Side-chain preferences of a nanobody against a helix-turn-helix protein

A lone histidine, set in a loop beside an arginine, is the most distinctive residue of this site on a helix-turn-helix domain-containing protein from Actinomycetes. The binder is a 123-residue nanobody. All structures, and all judgments of whether a swap strengthens or weakens binding, are computed rather than measured.

Target sequence: MSTQVAEMWIPTTETFAARLALIRWRMGWNMKEAALACGFPQQVWRGWELHNRSPRHFAEIAQQISERTGVDDYWIMTGKQNAPRPDGPEGIHDGVRPKGFEPPTF

Starting nanobody: QVQLQESGGGLVQAGSSLRLACAATGSISGINTLGWYRQAPGKQRGMVAIISTDGDTLYADSVKGRFTISRDNAKNTVYLQMNSLKPEDTATYYCHAFRLYLTGGTFRSSEYWGQGTQVTVSS

Predicted structure:
Amino acid sequence: MSTQVAEMWIPTTETFAARLALIRWRMGWNMKEAALACGFPQQVWRGWELHNRSPRHFAEIAQQISERTGVDDYWIMTGKQNAPRPDGPEGIHDGVRPKGFEPPTF
Amino acid sequence: QVQLQESGGGLVQAGSSLRLACAATGSISGINTLGWYRQAPGKQRGMVAIISTDGDTLYADSVKGRFTISRDNAKNTVYLQMNSLKPEDTATYYCHAFRLYLTGGTFRSSEYWGQGTQVTVSS
Repeated sequence: MSTQVAEMWIPTTETFAARLALIRWRMGWNMKEAALACGFPQQVWRGWELHNRSPRHFAEIAQQISERTGVDDYWIMTGKQNAPRPDGPEGIHDGVRPKGFEPPTF
Repeated sequence: QVQLQESGGGLVQAGSSLRLACAATGSISGINTLGWYRQAPGKQRGMVAIISTDGDTLYADSVKGRFTISRDNAKNTVYLQMNSLKPEDTATYYCHAFRLYLTGGTFRSSEYWGQGTQVTVSS
């Protein structure tokens, strides 16, 4: 007796291409409009979505997409959500930096 | 380094038209898009209209059918024709550009903002 169950396809955001498609759907954009709004050539955006390529400067590109869409740049890069940092002494840092480092003054 | 110079703002009555212009100068090679954003007091800056070198456009839903963006590629100047103006169009309008360039085999961009021009639409 065979009881094999056909595998069902479950949508995922594990690829950068899938995450870009979800962003476009959320914004109401086609690929040309998304590229335009985020400041990239259309052929570059299409390469990311249609060929699932990751760009060399991924963090910078994810940050630029984040700034134009409001989508979290860590999620754009990884598909994973950051937990919100707790408010409190141990968790008030937005990231780990060397002690004594201060931003440059112009 | 790109400089953006806006012109054409002013005070008008509702239902009137205005035409904004923005000229891009400096290191303008590689400017991929030019566009207009606006910011009313107490609100975040929002996209109004953008246009690529190939003439592709994107408009905010609130301005579709009333505003038209165009560009003169020879002068790297973008225009925003604003018709049927409403009091909610009152804002500072900023010219914006993405300059696109290739570095190390990947595309990178820089963005530039003008100083802004005031558009005020009275009832």

Numbering is sequential along each chain and follows no antibody scheme. Initially, the nanobody's CDR1 and CDR2 loops meet the target helix bearing Leu36, while CDR3 reaches the target's His57, Gln64 and Arg68. Each variant is made from the incumbent, the best design so far, and its swaps are carried forward only if it takes that place.

1. The computed reading of Thr33→Val + Ser109→Tyr is a probable loss in affinity. In the incumbent, CDR1's Thr33 rests against target Leu36, and CDR3's Ser109 hydrogen-bonds to target Gln64. Tyrosine may be too long to reproduce that bond, but the variant has no reliable bound model, and neither swap can be blamed alone.

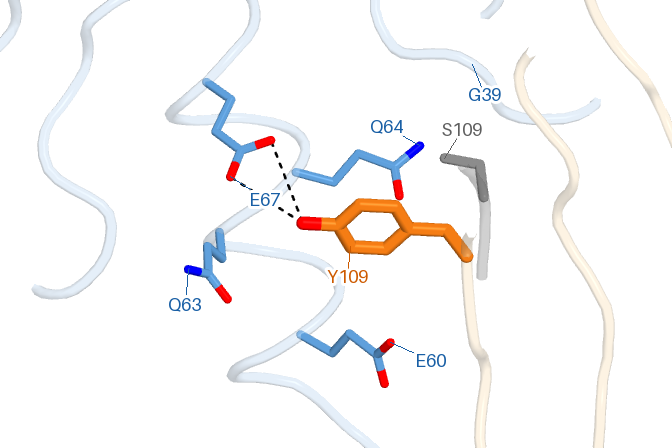
Ser109→Tyr, with the old side chain in gray, the new one in orange, and target residues including Glu60, Gln64 and Glu67 in blue. Here and below, any dashes link polar atoms that lie close in one sampled model; the text counts only contacts that most of the models share.

2. The affinity of the Gly105→Ser + Thr106→Ser variant is estimated to be higher than the incumbent's, and both CDR3 swaps are kept. Ser105 grazes target His57, where glycine had no steady partner. Position 106 trades packing against target Arg56 and His57 for a backbone hydrogen bond to His57, and binder Thr103 gains another. Binder Phe107 moves from target Pro41 and Val44 to His57 and Glu60, suggesting that the loop resettles favorably around the histidine.

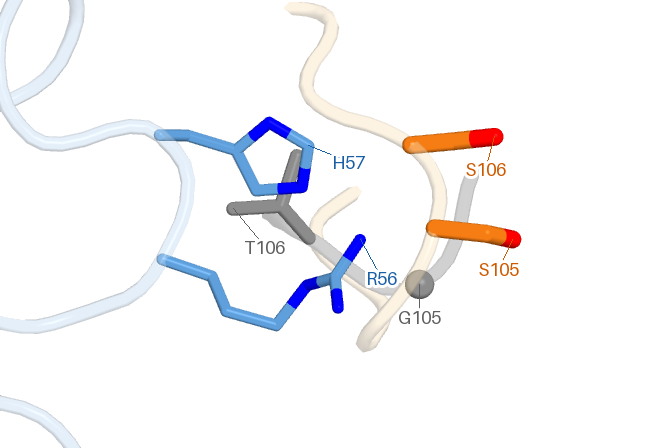
Gly105→Ser + Thr106→Ser beside target Arg56 and His57, with the old binder laid onto the new pose.

3. Predicted binding under Ile50→Trp + Phe98→Asn is severely impaired. CDR2's Ile50 ordinarily touches target Leu36, while CDR3's Phe98 spreads across target Cys38, Gly39, Gln64 and Arg68. The variant cannot be placed with confidence; crowding by tryptophan and loss of the broad phenyl ring are both plausible causes.

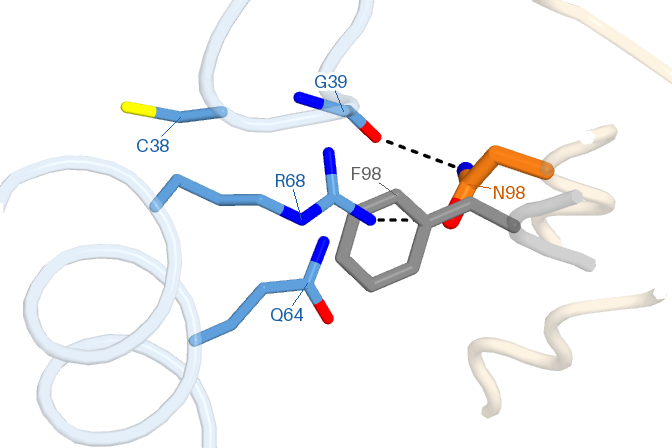
Phe98→Asn among target Cys38, Gly39, Gln64 and Arg68.

4. Set against the incumbent, the Thr33→Ile + Leu58→Ala variant is far inferior in modelled binding. Ile33 retains target Leu36 and adds Gly39, but shortening CDR2's Leu58 gives up target Trp29 and Ala37, leaving only Glu33. The lost nonpolar packing may outweigh the gains, which include a salt bridge from binder Lys64 to target Glu33, although the swaps are not tested separately.

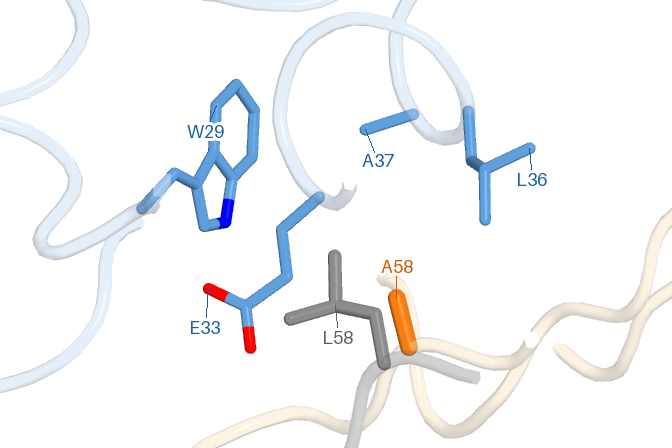
Leu58→Ala facing target Trp29, Glu33, Leu36 and Ala37.

5. In terms of predicted binding, Glu111→Leu is a long step backward. This CDR3 glutamate forms a salt bridge with target Arg68 while lying near the like-charged target Glu67. Leucine would remove attraction and repulsion together, and no dependable complex emerges, which suggests that the attraction matters more here.

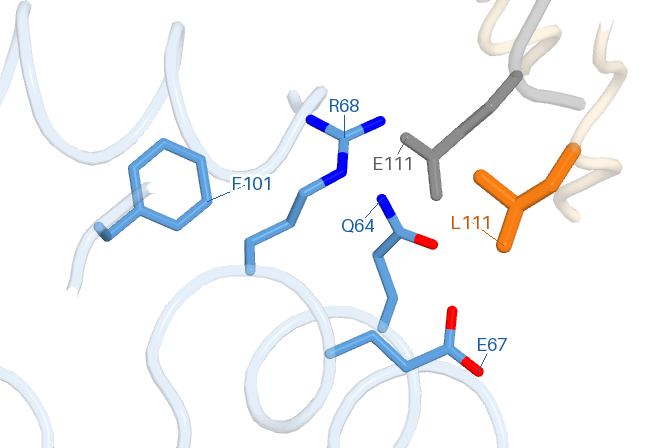
Glu111→Leu near target Gln64, Glu67, Arg68 and Phe101.

6. The Ser109→Val variant is expected to lose affinity. Valine still touches target Gln64, but lacks the hydroxyl with which serine hydrogen-bonds to it. Nonpolar contact appears to be a poor substitute beside this polar amide.

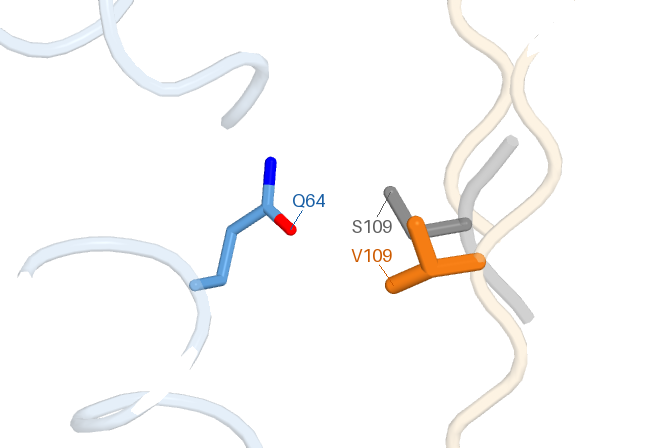
Ser109→Val beside target Gln64.

7. For Leu58→His + Ser106→Asp, the prediction reads as a large loss in affinity. The incumbent's Leu58 lies against target Trp29, Glu33 and Ala37, and its Ser106 makes a backbone hydrogen bond to target His57. A polar ring could disturb the first patch and a new charge the second, but no trustworthy pose is available to distinguish them.

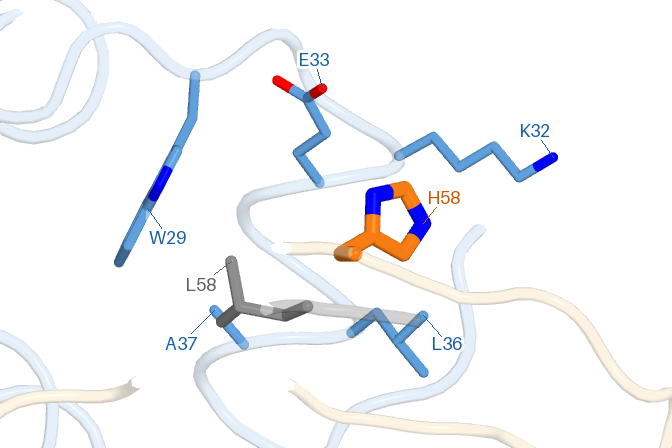
Leu58→His with target Trp29, Lys32, Glu33, Leu36 and Ala37.

8. The Phe107→Asp + Ser109→Leu variant's affinity is estimated to be far below the incumbent's. Binder Phe107 covers target His57, Glu60 and Ile61, so aspartate would remove an aromatic surface and bring negative charge toward a glutamate. Leucine also cannot supply serine's hydrogen bond to target Gln64. Both explanations are inferences, since the variant's placement is uncertain.

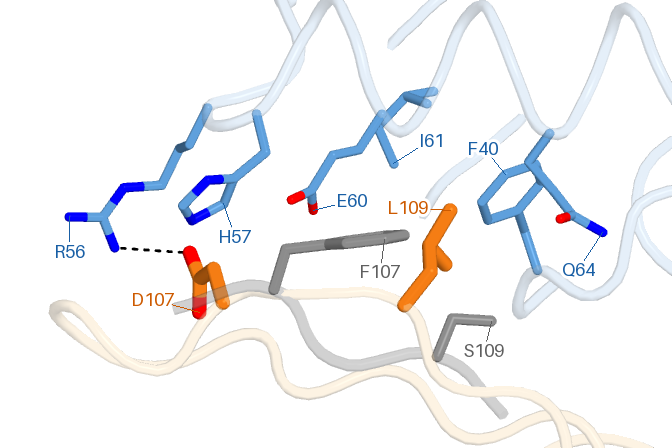
Phe107→Asp + Ser109→Leu near target His57, Glu60, Ile61 and Gln64.

9. Under Leu58→Lys, computed binding is greatly impaired. Lysine could in principle pair with target Glu33, yet no convincing bound arrangement results. Leucine's other partners, target Trp29 and Ala37, probably suit a branched hydrocarbon better than a flexible, charged chain.

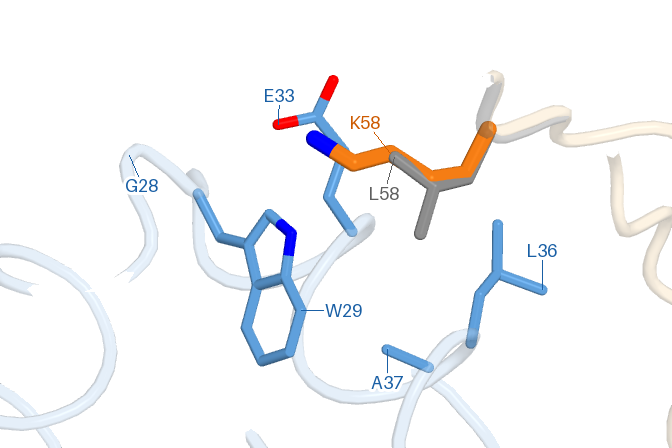
Leu58→Lys, laid onto the earlier pose, near target Trp29, Glu33 and Ala37.

10. When Leu102→Ser + Phe107→Tyr is compared with the incumbent, its predicted binding is much inferior. In CDR3, Ser102 loses leucine's faint contacts with target Val44 and His57, while Tyr107 leaves target His57, Glu60 and Ile61 for Pro41 and Val44. Binder Thr103 and Ser106 both lose their backbone bonds to the histidine. That rearrangement seems to cost more than is recovered elsewhere, including a hydrogen bond from binder His96 to target Arg68.

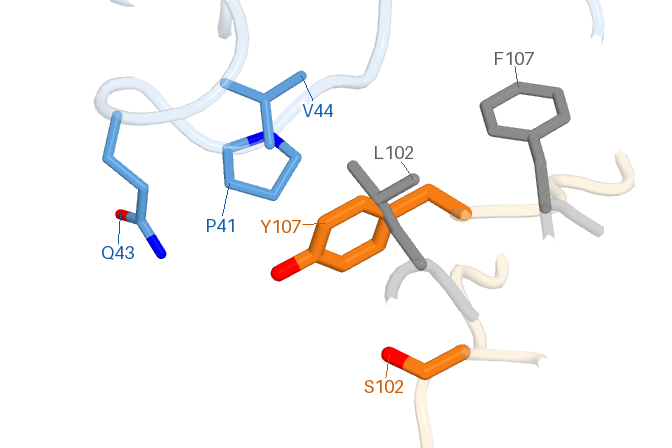
Leu102→Ser + Phe107→Tyr near target Pro41, Gln43 and Val44, with the old binder laid onto the new pose.

11. For modelled binding, Ile51→Phe is a step backward from the incumbent. This CDR2 isoleucine only brushes target Leu36, and phenylalanine makes no consistent contact. So small a difference at the interface does not explain the result.

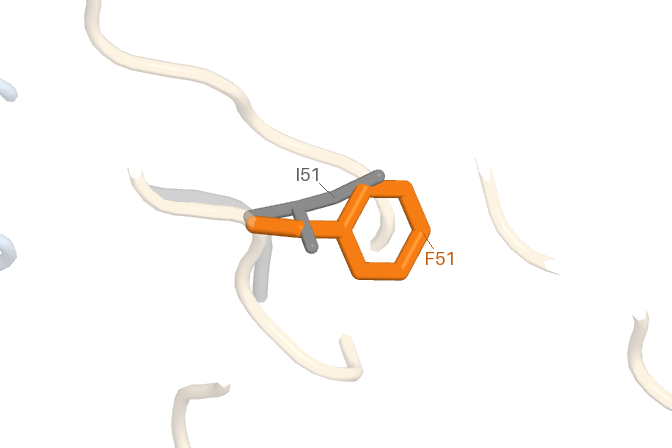
Ile51→Phe, with the old binder laid onto the new pose and no target residue close enough to draw.

12. The Ser52→Tyr variant is predicted to lose much of its affinity. CDR2's Ser52 makes only glancing contact with target Leu36, but with tyrosine there the nanobody finds no well-defined position. The space beside this helix may be too tight for a large ring.

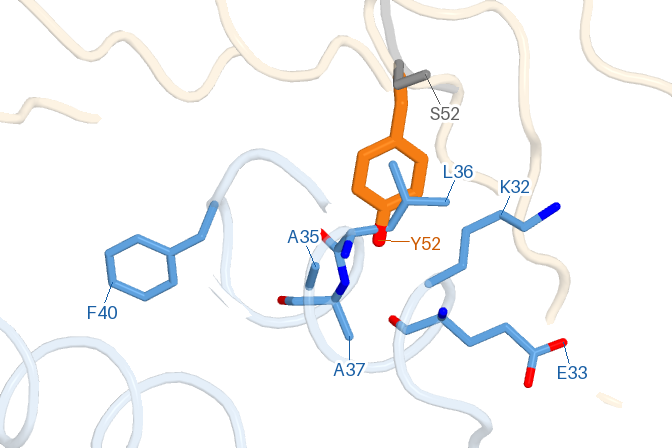
Ser52→Tyr, laid onto the earlier pose, near target Lys32, Glu33 and Leu36.

13. The computed verdict on Ser52→Ile + Phe98→Pro is a steep loss in affinity. Isoleucine adds bulk near target Leu36, while proline removes the ring that spans target Cys38, Gly39, Gln64 and Arg68 and may distort the base of CDR3. Either could account for the lack of a credible complex.

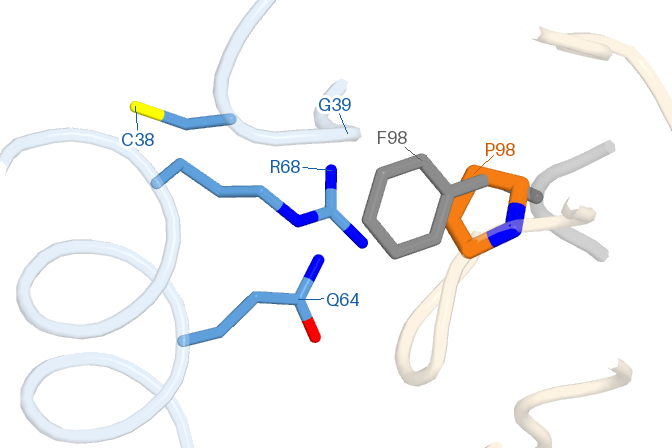
Phe98→Pro among target Cys38, Gly39, Gln64 and Arg68.

14. Affinity for the Leu58→Glu variant is estimated to be much lower than the incumbent's. Its bound geometry is unresolved, but the carboxylate would approach target Glu33 where leucine sits against that residue, Trp29 and Ala37. Because lysine also fares badly, lost hydrophobic fit is a more complete explanation than repulsion alone.

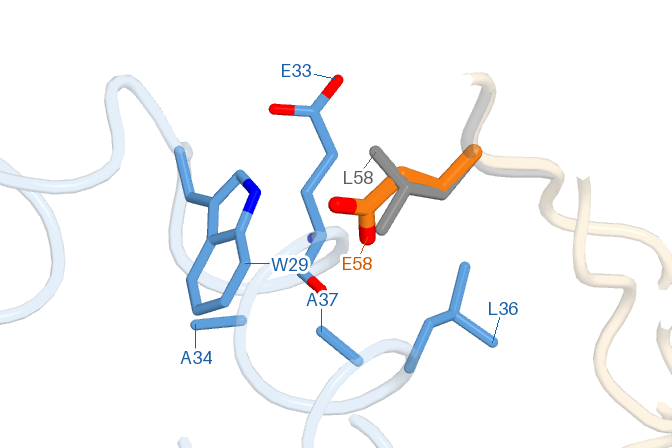
Leu58→Glu, laid onto the earlier pose, near target Trp29, Glu33 and Ala37.

15. Predicted binding under Gly104→Leu is improved, and this variant becomes the incumbent. The CDR3 glycine offers a backbone hydrogen bond to target Arg56. Leucine instead lies against that arginine and makes its backbone bond to target His57. The gain plausibly comes from covering arginine's hydrocarbon stem while keeping the backbone anchored.

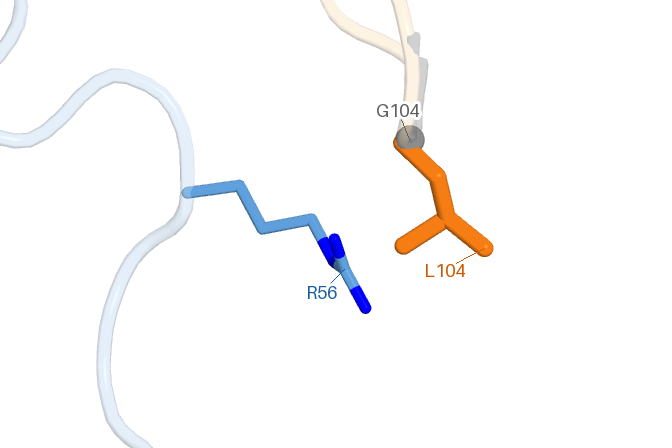
Gly104→Leu beside target Arg56.

16. Set against the incumbent, Thr33→Val + Tyr101→Ile is superior in computed binding, and both swaps are retained. Val33 keeps threonine's shape and its contact with target Leu36, but offers a wholly nonpolar surface. Neither side chain at CDR3 position 101 steadily touches the target. Binder Asn32 gains a hydrogen bond to the backbone of target Gly39, and binder Leu102 settles against target His57. Binder Asp56 exchanges its salt bridge with target Lys32 for a hydrogen bond to target Gln42, and binder Glu111 no longer lies close to target Glu67. The credit cannot be divided, although Val33's presence here casts suspicion on Tyr109 in the first variant.

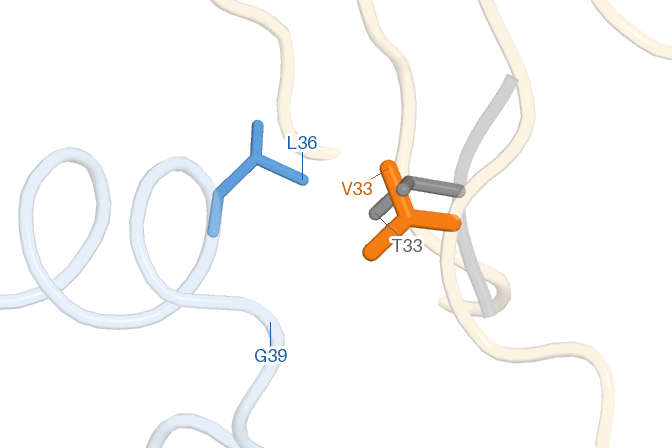
Thr33→Val beside target Leu36 and Gly39.

17. In terms of expected binding, Leu58→Tyr is a major step backward. In this incumbent, Leu58 contacts target Glu33, Ala37 and Phe101. Tyrosine gains packing and a hydrogen bond with target Trp29 but loses Ala37, and binder Asp56 loses its bond to target Gln42. The larger ring apparently disturbs a fit that its new bond cannot replace.

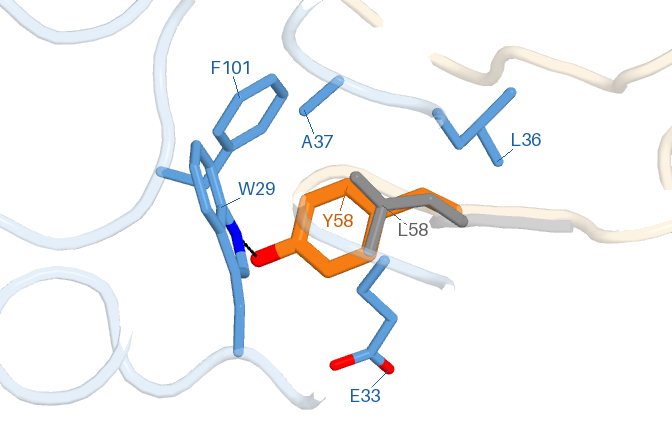
Leu58→Tyr with target Trp29, Glu33, Ala37 and Phe101.

The best design is variant 16, which carries Thr33→Val + Tyr101→Ile + Gly104→Leu + Gly105→Ser + Thr106→Ser. It is predicted to bind far better than the starting nanobody, and its interface is modelled with confidence.

Final nanobody: QVQLQESGGGLVQAGSSLRLACAATGSISGINVLGWYRQAPGKQRGMVAIISTDGDTLYADSVKGRFTISRDNAKNTVYLQMNSLKPEDTATYYCHAFRLILTLSSFRSSEYWGQGTQVTVSS

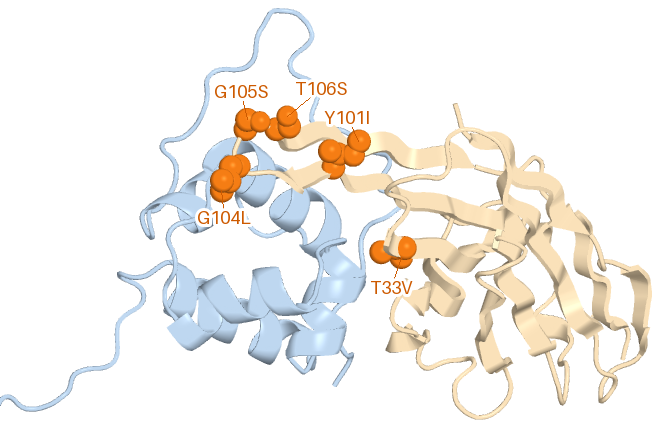
The final complex, with the target pale blue, the binder pale orange, and side chains that differ from the start as orange spheres.

The predictions favor a binder that meets the target's Leu36 and Ala37 with aliphatic side chains, here Val33, Ile50 and especially Leu58, which outperforms every replacement tried. They also favor a CDR3 gathered around target His57, with backbone hydrogen bonds from Thr103, Leu104 and Ser106, and with Leu104 covering target Arg56. Binder Phe98 and Phe107 supply broad aromatic contacts, although each is changed only alongside another swap.

The changes to avoid in the binder are charge or a larger ring at 58, added bulk at 51 or 52, and nonpolar replacements for Ser109 or Glu111. Those last two residues engage target Gln64 and Arg68 in earlier incumbents, though neither contact stands out in the final model.